A lysine on one helix of the target, a DUF1360 domain-containing protein from the Bacteroidota/Chlorobiota group, sits where the heavy and light chains of an antibody Fv meet. Both chains offer it polar partners, and hydrophobic side chains flank it. Every structure and outcome here is a model prediction, so experiments might tell a different story.

Target: MEDIVKYLVILIAVWRITHLISSEDGPFYLIFKIRKMFGENIFGKLMDCFYCLSIWTGLAGAILTGSGRIEIILLCLYYSGAAIIIEKITNKEFK

Starting Fv: VH: QVQLVESGGGVVQPGRSLRLSCAASGFTFSDYFMHWVRQAPGKGLEWVALIGFDGSQKYYSDSVKGRFTISRDNSKNTLYLQLKSLRPDDTAVYYCVGQNLLSLVGALEHWGQGTLVTVSS VL: DIQMTQSPSSLSASIGDRVTITCRASRHIRGMFNWYQHKPGRAPKLLIYETSKLYAGVPSRFSGSGSGTDFTFTISSLQPEDFATYYCQQDGYYGSAFGGGTKVDIK

Here is the predicted structure of the unmutated complex.
Amino acid sequence: MEDIVKYLVILIAVWRITHLISSEDGPFYLIFKIRKMFGENIFGKLMDCFYCLSIWTGLAGAILTGSGRIEIILLCLYYSGAAIIIEKITNKEFK
Amino acid sequence: QVQLVESGGGVVQPGRSLRLSCAASGFTFSDYFMHWVRQAPGKGLEWVALIGFDGSQKYYSDSVKGRFTISRDNSKNTLYLQLKSLRPDDTAVYYCVGQNLLSLVGALEHWGQGTLVTVSS
Amino acid sequence: DIQMTQSPSSLSASIGDRVTITCRASRHIRGMFNWYQHKPGRAPKLLIYETSKLYAGVPSRFSGSGSGTDFTFTISSLQPEDFATYYCQQDGYYGSAFGGGTKVDIK
Repeated sequence: MEDIVKYLVILIAVWRITHLISSEDGPFYLIFKIRKMFGENIFGKLMDCFYCLSIWTGLAGAILTGSGRIEIILLCLYYSGAAIIIEKITNKEFK
Repeated sequence: QVQLVESGGGVVQPGRSLRLSCAASGFTFSDYFMHWVRQAPGKGLEWVALIGFDGSQKYYSDSVKGRFTISRDNSKNTLYLQLKSLRPDDTAVYYCVGQNLLSLVGALEHWGQGTLVTVSS
Repeated sequence: DIQMTQSPSSLSASIGDRVTITCRASRHIRGMFNWYQHKPGRAPKLLIYETSKLYAGVPSRFSGSGSGTDFTFTISSLQPEDFATYYCQQDGYYGSAFGGGTKVDIK
């Protein structure tokens, strides 16, 4: 399988998951209900912050595609940065 | 069958305190977010406060923040509302309300019959 | 800080009429939007949850719709037991807001 295709798939998946958790209510209002159950704790605040959440989802993507500590750190920032760019392009309310 | 029974309402003077209780039965109380909603005479419904599953989350409307305290005792299946520094505009019927966020409905589904609080001199 | 503007504040209608009530949020909201019926001397009852879903035991003449800031509640054919006050409600992460209510009276 082409490495470029794998990176593109993971990159878009990182954006999609980050957007789902931070900006949507989800199927059956599941994301809304989960968010409400967390309240103002660290997990609730994380779900509110696209930038913060994109680091964690980007880290997950980096672990799936990279090896070695330095590569995983760089891929994490790459996926997070890409997710932020995609969100700015597709969501005109995003700041 | 679900029951919510409020108590502790009455006539009190402005500036005094009152404690409302709500006894819950027929469901797993600790699985519910609990609310207080009030209705002043001739007015609409006003949301007052909510409390999360274990009591660690508490939120209040701006009109009561700093004066009212919501609490719960899951071992007694009881919800409380401590009303301090009461004003005449706190006069209302106070409803105890249950919300099961773990269900498909997840709305303010179960309501008590209410307890009347009258604040007048 | 979300304000719910419910209109009309009251209306008169005859049995069999189609009744429409609207609520507008002061800004686009994330969260659940619900409708309640309240009769004097009784507890409020949930009718509609998640904008358009009928609560159990609620007759199919009741319906809800909407998105963003604009929400609509409809009784397709008003019945004698439907004379009551109706409230919209936005349920958020840190609390709720109710509309001002719409009293539906017999004409």

Numbering is sequential along each chain, without an antibody scheme. Binder residues are labelled heavy or light, and all others belong to the target. That lysine is Lys36. The starting Fv is the first lead, and mutations carry forward only where stated.

## Design 1

Heavy Phe33→Met/heavy Tyr59→Ser replaces rings that rest on Lys36 and Met37, and on Glu40, respectively. The pair is predicted to be harmless, with no real gain. Heavy Met33 keeps only Lys36, and heavy Ser59 finds no steady partner, suggesting that the Glu40 contact is dispensable.

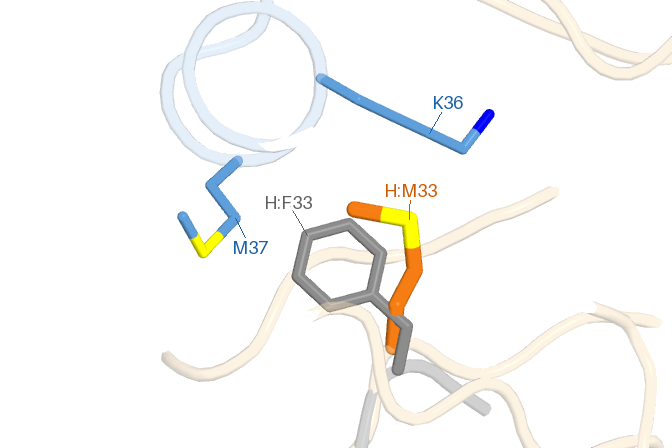
Heavy Phe33→Met beside Lys36 and Met37, with the old side chain gray, the new one orange and target residues blue. In every panel, a dashed line is a polar contact in that particular model; the discussion ignores those that don't recur across predictions.

## Design 2

Heavy Phe33→Thr/heavy Leu101→Phe/light Glu50→Asp alters two residues covering Lys36 and Met37, and shortens an acid paired with Lys33. Predicted binding is far weaker. The model cannot place the Fv reliably, perhaps because the hydrophobic cover has changed shape.

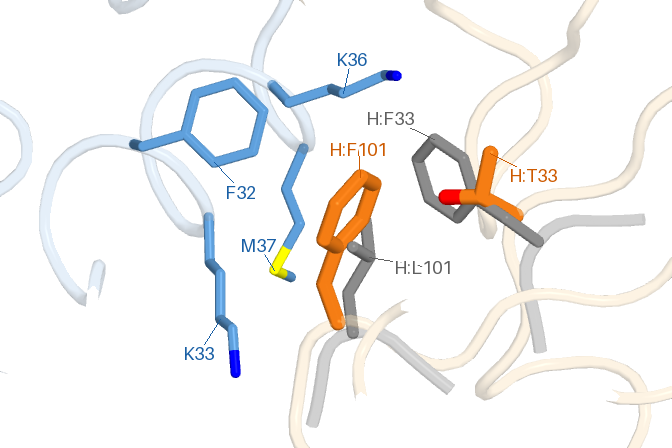
Heavy Leu101→Phe and heavy Phe33→Thr near Phe32, Lys33, Lys36 and Met37.

## Design 3

In heavy Phe53→Glu/light Arg30→Tyr/light Tyr93→Gly, the old residues touch Met37, the Ser22–Asp25 stretch, and Phe32, Arg35 and Lys36, respectively. This is expected to be a much weaker binder. No dependable pose emerges, and removing two rings and a salt bridge together leaves the blame unassigned.

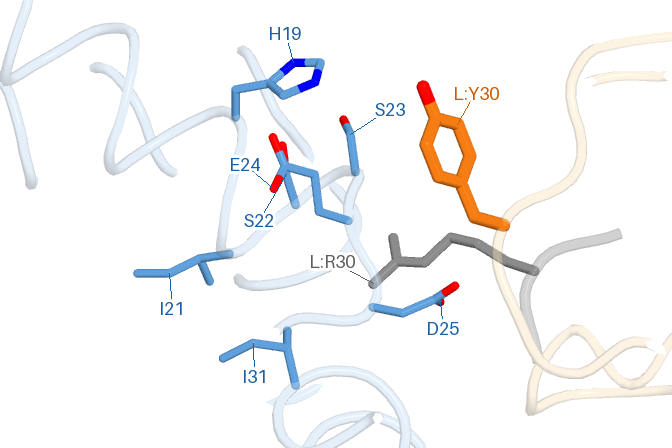
Light Arg30→Tyr beside Ser22, Ser23, Glu24 and Asp25.

## Design 4

Heavy Leu101→Arg/heavy Leu104→Ile changes one leucine lying against Lys36 and Met37 and another whose backbone bonds to Lys33. The combination is predicted to be very harmful. Docking becomes uncertain, plausibly because arginine brings positive charge close to the target's lysines.

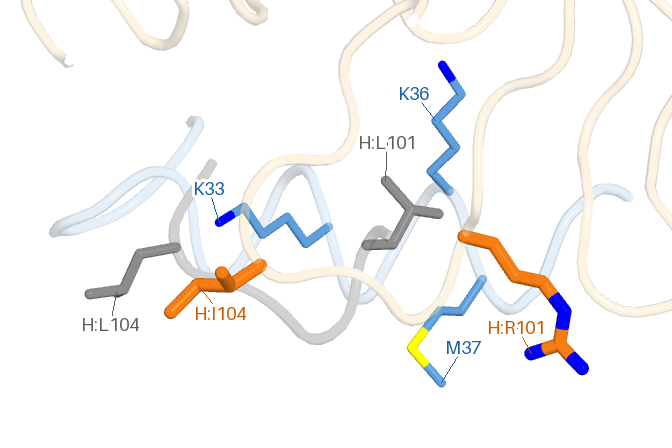
Heavy Leu101→Arg and heavy Leu104→Ile near Lys33, Lys36 and Met37.

## Design 5

Light Arg30→Tyr/light Lys53→Arg/light Tyr93→Glu replaces the partner of Asp25, a lysine grazing Phe28, and the ring against Arg35 and Lys36. By the score, it is far inferior. There is no trustworthy pose, although an acid might seem suited to those basic residues; ring packing may matter more.

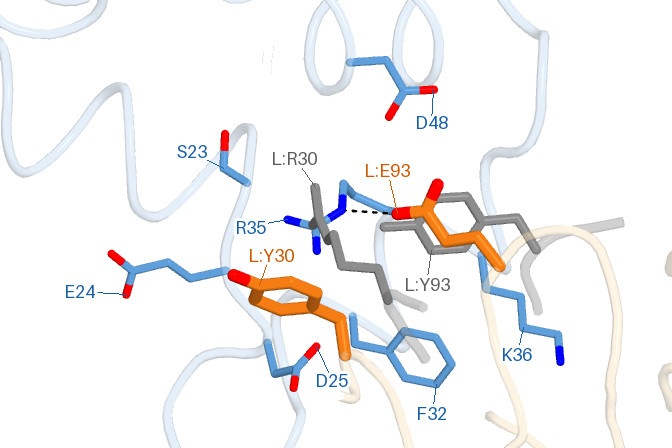
Light Tyr93→Glu and light Arg30→Tyr with Asp25, Phe32, Arg35 and Lys36.

## Design 6

Heavy Phe53→Leu/heavy Leu104→Ile/light Glu50→Gly involves a Met37 contact, a backbone bond to Lys33, and an acid that touches Tyr29 and pairs with Lys33. Predicted binding is stronger, and this becomes the current lead.

Heavy Leu53 still meets Met37, while heavy Ile104 keeps its backbone bond and adds packing on Phe28. Light Arg30 gains a hydrogen bond to the Ile21 backbone. Light Gly50 gives up the salt bridge, which may have been worth little, since burying charges costs their hydration. No single mutation can take the credit.

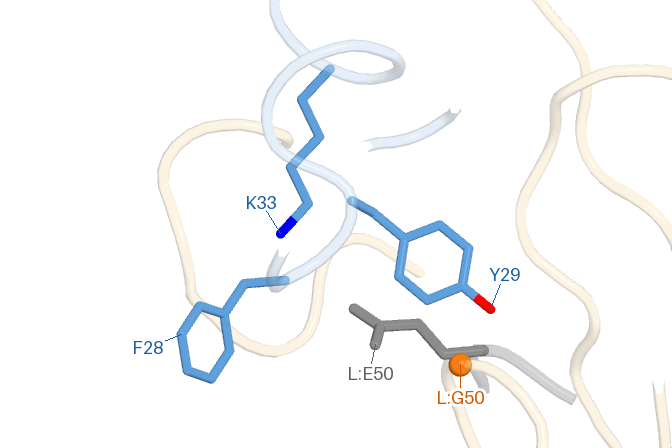
Light Glu50→Gly near Phe28, Tyr29 and Lys33.

## Design 7

Heavy Leu101→Ala/light Tyr94→Phe trims a side chain touching Lys33, Lys36 and Met37, and removes a hydroxyl from the tyrosine bonded to Arg35. A much weaker binder is expected. The pose is unresolved, possibly because alanine leaves a gap, though the lost hydroxyl could contribute.

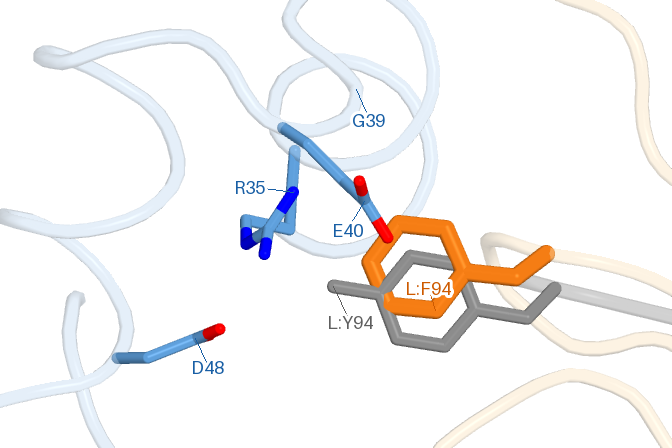
Light Tyr94→Phe near Arg35, Gly39, Glu40 and Asp48.

## Design 8

Heavy Phe33→Trp/heavy Leu53→Arg/light Arg30→Ile changes two residues on Met37 and the arginine bonded to the backbone of Ile21, Ser22 and Glu24. These mutations are predicted to be very harmful. Heavy Trp33 retains its packing, but heavy Arg53 loses Met37 and light Ile30 merely brushes Asp25. An isoleucine side chain donates no hydrogen bonds, which probably accounts for part of the loss.

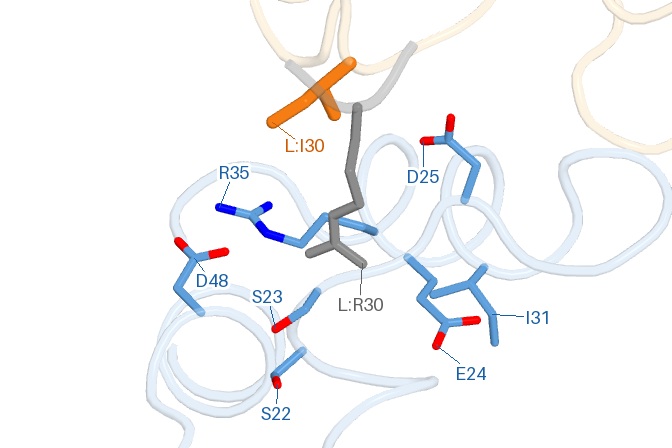
Light Arg30→Ile beside Ser22, Ser23, Glu24 and Asp25.

## Design 9

Heavy Gln57→Asn/heavy Ile104→Leu/light Gly50→Glu shortens a glutamine bonded to the Lys36 backbone and restores two starting residues near Phe28 and Tyr29. The design is inferior to the current lead by the score. The Lys33 salt bridge returns, but the Phe28 packing goes, and heavy Asn57 seems too short to keep its bond. The salt bridge apparently cannot repay those losses.

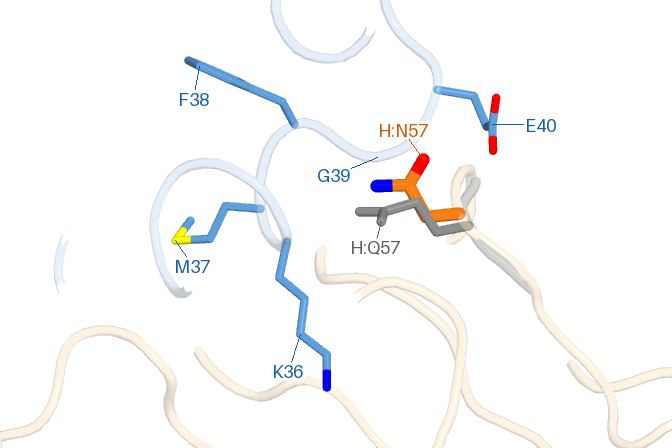
Heavy Gln57→Asn along the stretch from Lys36 to Glu40.

## Design 10

Heavy Tyr59→Ala/light Gly92→Ala removes the ring on Glu40 and adds a methyl where the backbone bonds to Lys36. The pair is predicted to be helpful, and both mutations enter the current lead.

Light Ala92 keeps its bond, and heavy Ala59 makes no lasting contact. Light Tyr93 trades Phe32 for a hydrogen bond to Asp48, while the bonds from light Tyr94 to Arg35 and heavy Ile104 to Lys33 disappear. The contacts alone do not explain the gain; alanine may steady the light-chain loop.

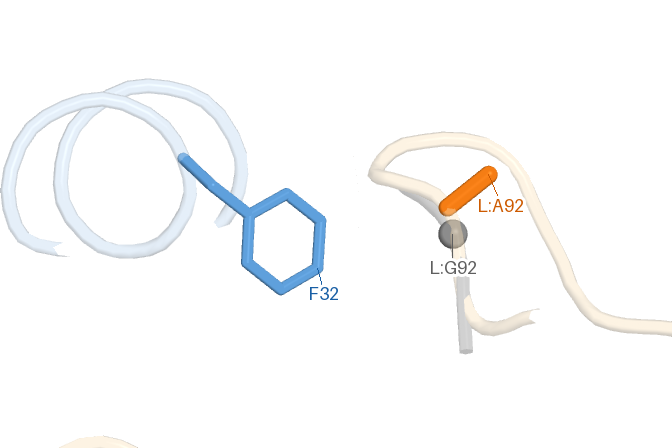
Light Gly92→Ala beside Phe32.

## Design 11

Heavy Leu101→Asp/light Arg30→Tyr/light Thr51→Trp replaces contacts with Lys36 and Met37, the Ile21–Asp25 stretch and, marginally, Tyr29. Predicted binding is much weaker, with no settled pose. Neither charge has worked at heavy 101, suggesting that it needs to cover Met37 and the aliphatic stem of Lys36.

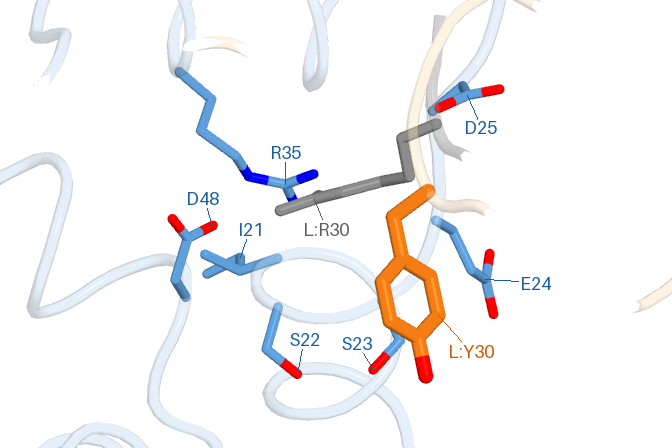
Light Arg30→Tyr along the stretch from Ile21 to Asp25.

## Design 12

Heavy Ser103→Asn/light Arg30→Trp enlarges a serine whose backbone bonds to Lys33 and swaps the arginine on Ile21–Asp25. The result is far inferior by the score. The model finds no convincing arrangement, perhaps because a rigid indole cannot reproduce arginine's spread of hydrogen bonds.

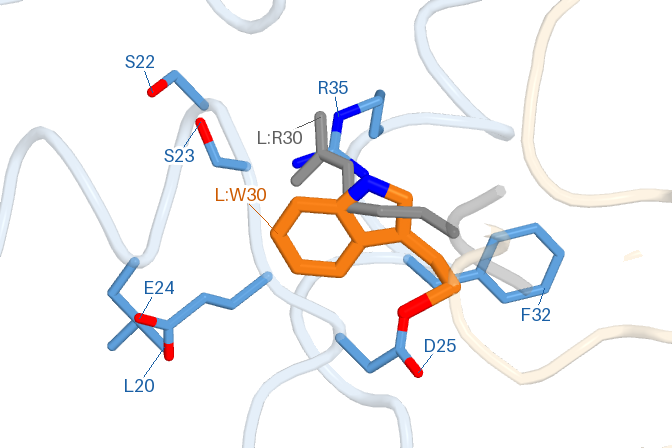
Light Arg30→Trp near Ser22, Glu24, Asp25 and Phe32.

## Design 13

Heavy Gln99→Leu/light Tyr93→Phe removes the groups that hydrogen-bond to Lys36 and Asp48, respectively. This is expected to bind far more weakly. Light Phe93 still lies on Arg35 and Lys36, but heavy Leu99 scarcely reaches the lysine. Light Arg30 picks up a salt bridge to Asp48, which seemingly fails to compensate for the missing bonds.

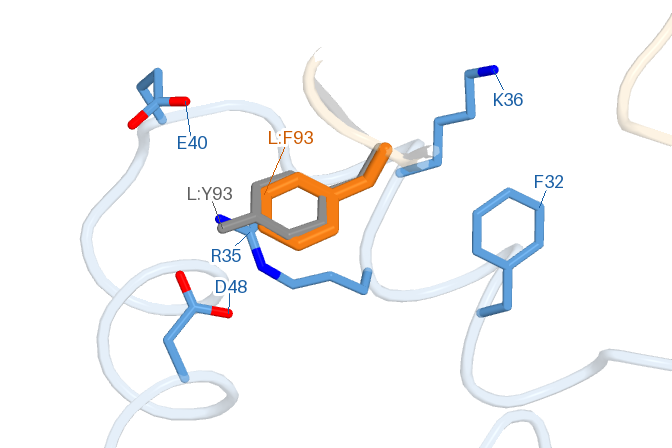
Light Tyr93→Phe with Arg35, Lys36 and Asp48.

## Design 14

Heavy Leu102→Ile/light Asp91→Thr/light Tyr93→Phe alters a faint Met37 contact, the salt bridge to Lys36 and the bond to Asp48. Together they are predicted to be very harmful. No reliable pose remains, and leaving Lys36 without its countercharge is one likely cause.

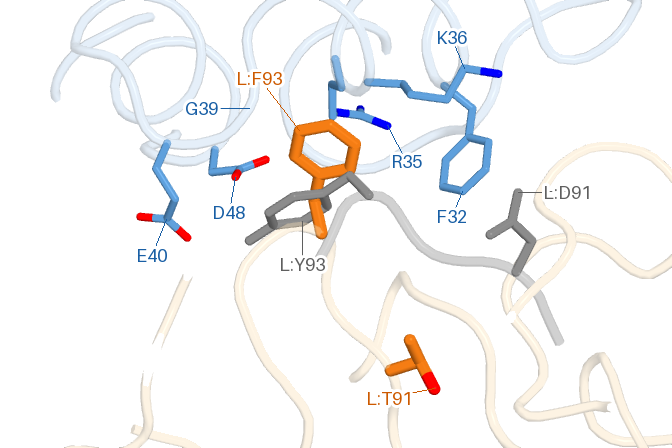
Light Tyr93→Phe and light Asp91→Thr near Phe32, Arg35, Lys36 and Asp48.

## Design 15

Heavy Leu102→Phe/light Arg30→Tyr/light Gly31→Ser changes a residue skimming Met37 and two that hold the Ile21–Asp25 stretch. Predicted binding is weaker. Heavy Phe102 settles on Met37, and light Ser31 keeps the backbone bond to Asp25. Light Tyr30 bonds to the backbone of Ile21, Ser22 and Met47, and lies against Ile31, Phe32 and Arg35. However, light Tyr93 loses Asp48 and light Gly50 its backbone bond to Tyr29, so the new contacts may come at the expense of better ones.

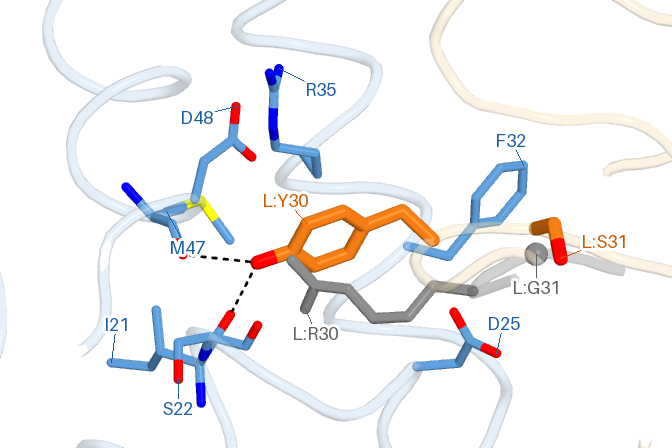
Light Arg30→Tyr and light Gly31→Ser near Ile21, Ser22, Asp25, Phe32 and Met47.

## Design 16

Heavy Leu102→Ile/light Asp91→Asn changes the leucine at the edge of Met37 and neutralizes the acid touching Phe32 and Lys36. It ranks as far inferior by the score, and its placement is uncertain. Asparagine preserves aspartate's shape, which points to charge, but both replacements of light Asp91 come with heavy Ile102, so either position could be responsible.

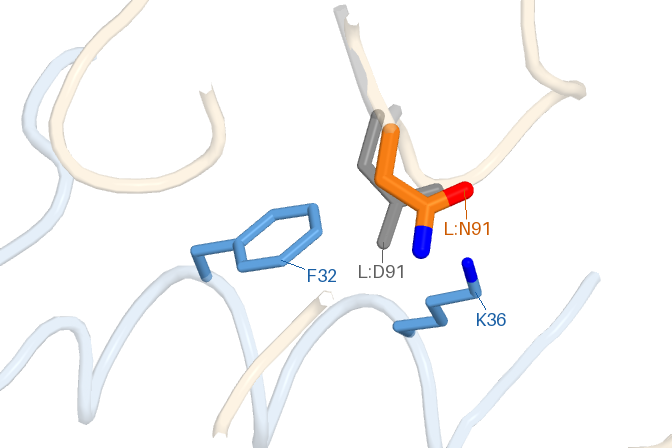
Light Asp91→Asn, laid onto the earlier design's pose, beside Phe32 and Lys36.

## Design 17

Heavy Phe33→Tyr/heavy Gly106→Ile/light Tyr93→Lys affects the ring on Lys36 and Met37, a glycine just reaching Lys33, and the tyrosine bonded to Asp48. The model expects a much weaker binder. Heavy Ile106 gains packing on Tyr29, Phe32 and Lys33, and light Lys93 forms a salt bridge with Asp48. Yet heavy Tyr33 and heavy Leu53 both leave Met37, and light Lys93 leaves Lys36. Uncovering this central patch may outweigh the gains.

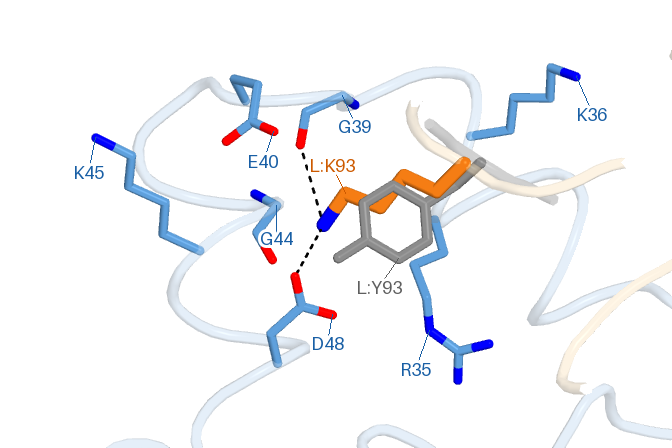
Light Tyr93→Lys near Arg35, Gly39, Gly44 and Asp48.

## Design 18

Light Arg30→Tyr/light Tyr93→Met replaces the residues holding Ile21–Asp25 and spanning Arg35, Lys36 and Asp48. Predicted binding is far weaker. Light Tyr30 bonds to the Ser23 backbone instead, and light Met93 touches Arg35 and Asp48 without a hydrogen bond. Heavy Gln99 also releases Lys36, so a thinner polar network is the probable explanation.

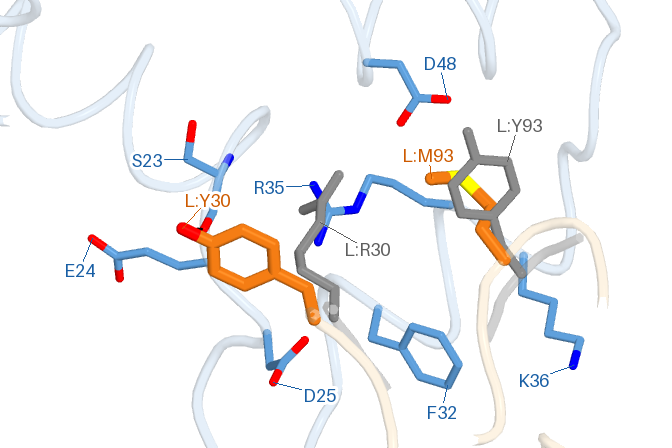
Light Arg30→Tyr and light Tyr93→Met with Ser23, Asp25, Arg35 and Asp48.

## What the target wants

Design 10 is the best overall, carrying heavy Phe53→Leu/heavy Tyr59→Ala/heavy Leu104→Ile/light Glu50→Gly/light Gly92→Ala. Its predicted binding is far stronger than the starting Fv's, although the modelled interface is only moderately confident.

Final Fv: VH: QVQLVESGGGVVQPGRSLRLSCAASGFTFSDYFMHWVRQAPGKGLEWVALIGLDGSQKAYSDSVKGRFTISRDNSKNTLYLQLKSLRPDDTAVYYCVGQNLLSIVGALEHWGQGTLVTVSS VL: DIQMTQSPSSLSASIGDRVTITCRASRHIRGMFNWYQHKPGRAPKLLIYGTSKLYAGVPSRFSGSGSGTDFTFTISSLQPEDFATYYCQQDAYYGSAFGGGTKVDIK

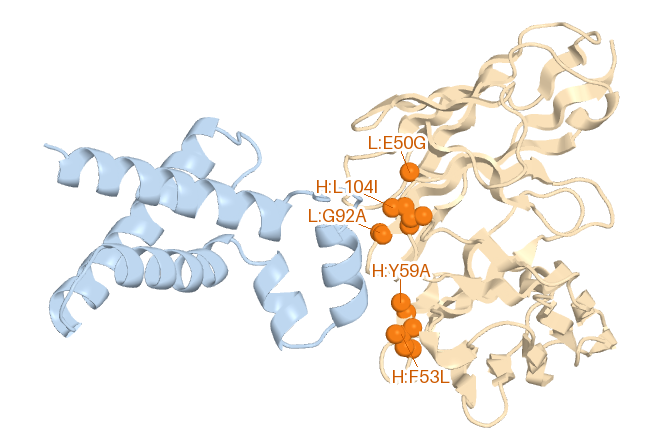
The final complex, with the target pale blue, the binder pale orange and side chains that differ from the start as orange spheres.

The predictions favor surrounding Lys36 with an acid at light 91, a glutamine at heavy 99 and backbone-directed bonding from heavy Gln57, along with the backbone of light Ala92. They favor hydrophobic cover for Met37 from heavy Phe33, heavy Leu53 and heavy Leu101, with heavy Ile104 against Phe28. Arginine at light 30 suits the exposed backbone of Ile21–Asp25, and tyrosine at light 93 combines packing on Arg35 and Lys36 with a bond to Asp48. Small residues serve at heavy 59 and light 50.

The predictions disfavor charges at heavy 53 or heavy 101, resizing heavy Leu101, and replacing light Arg30, light Asp91 or light Tyr93, even for extra contacts elsewhere. Because every design combines mutations, these preferences remain inferences from the overall pattern.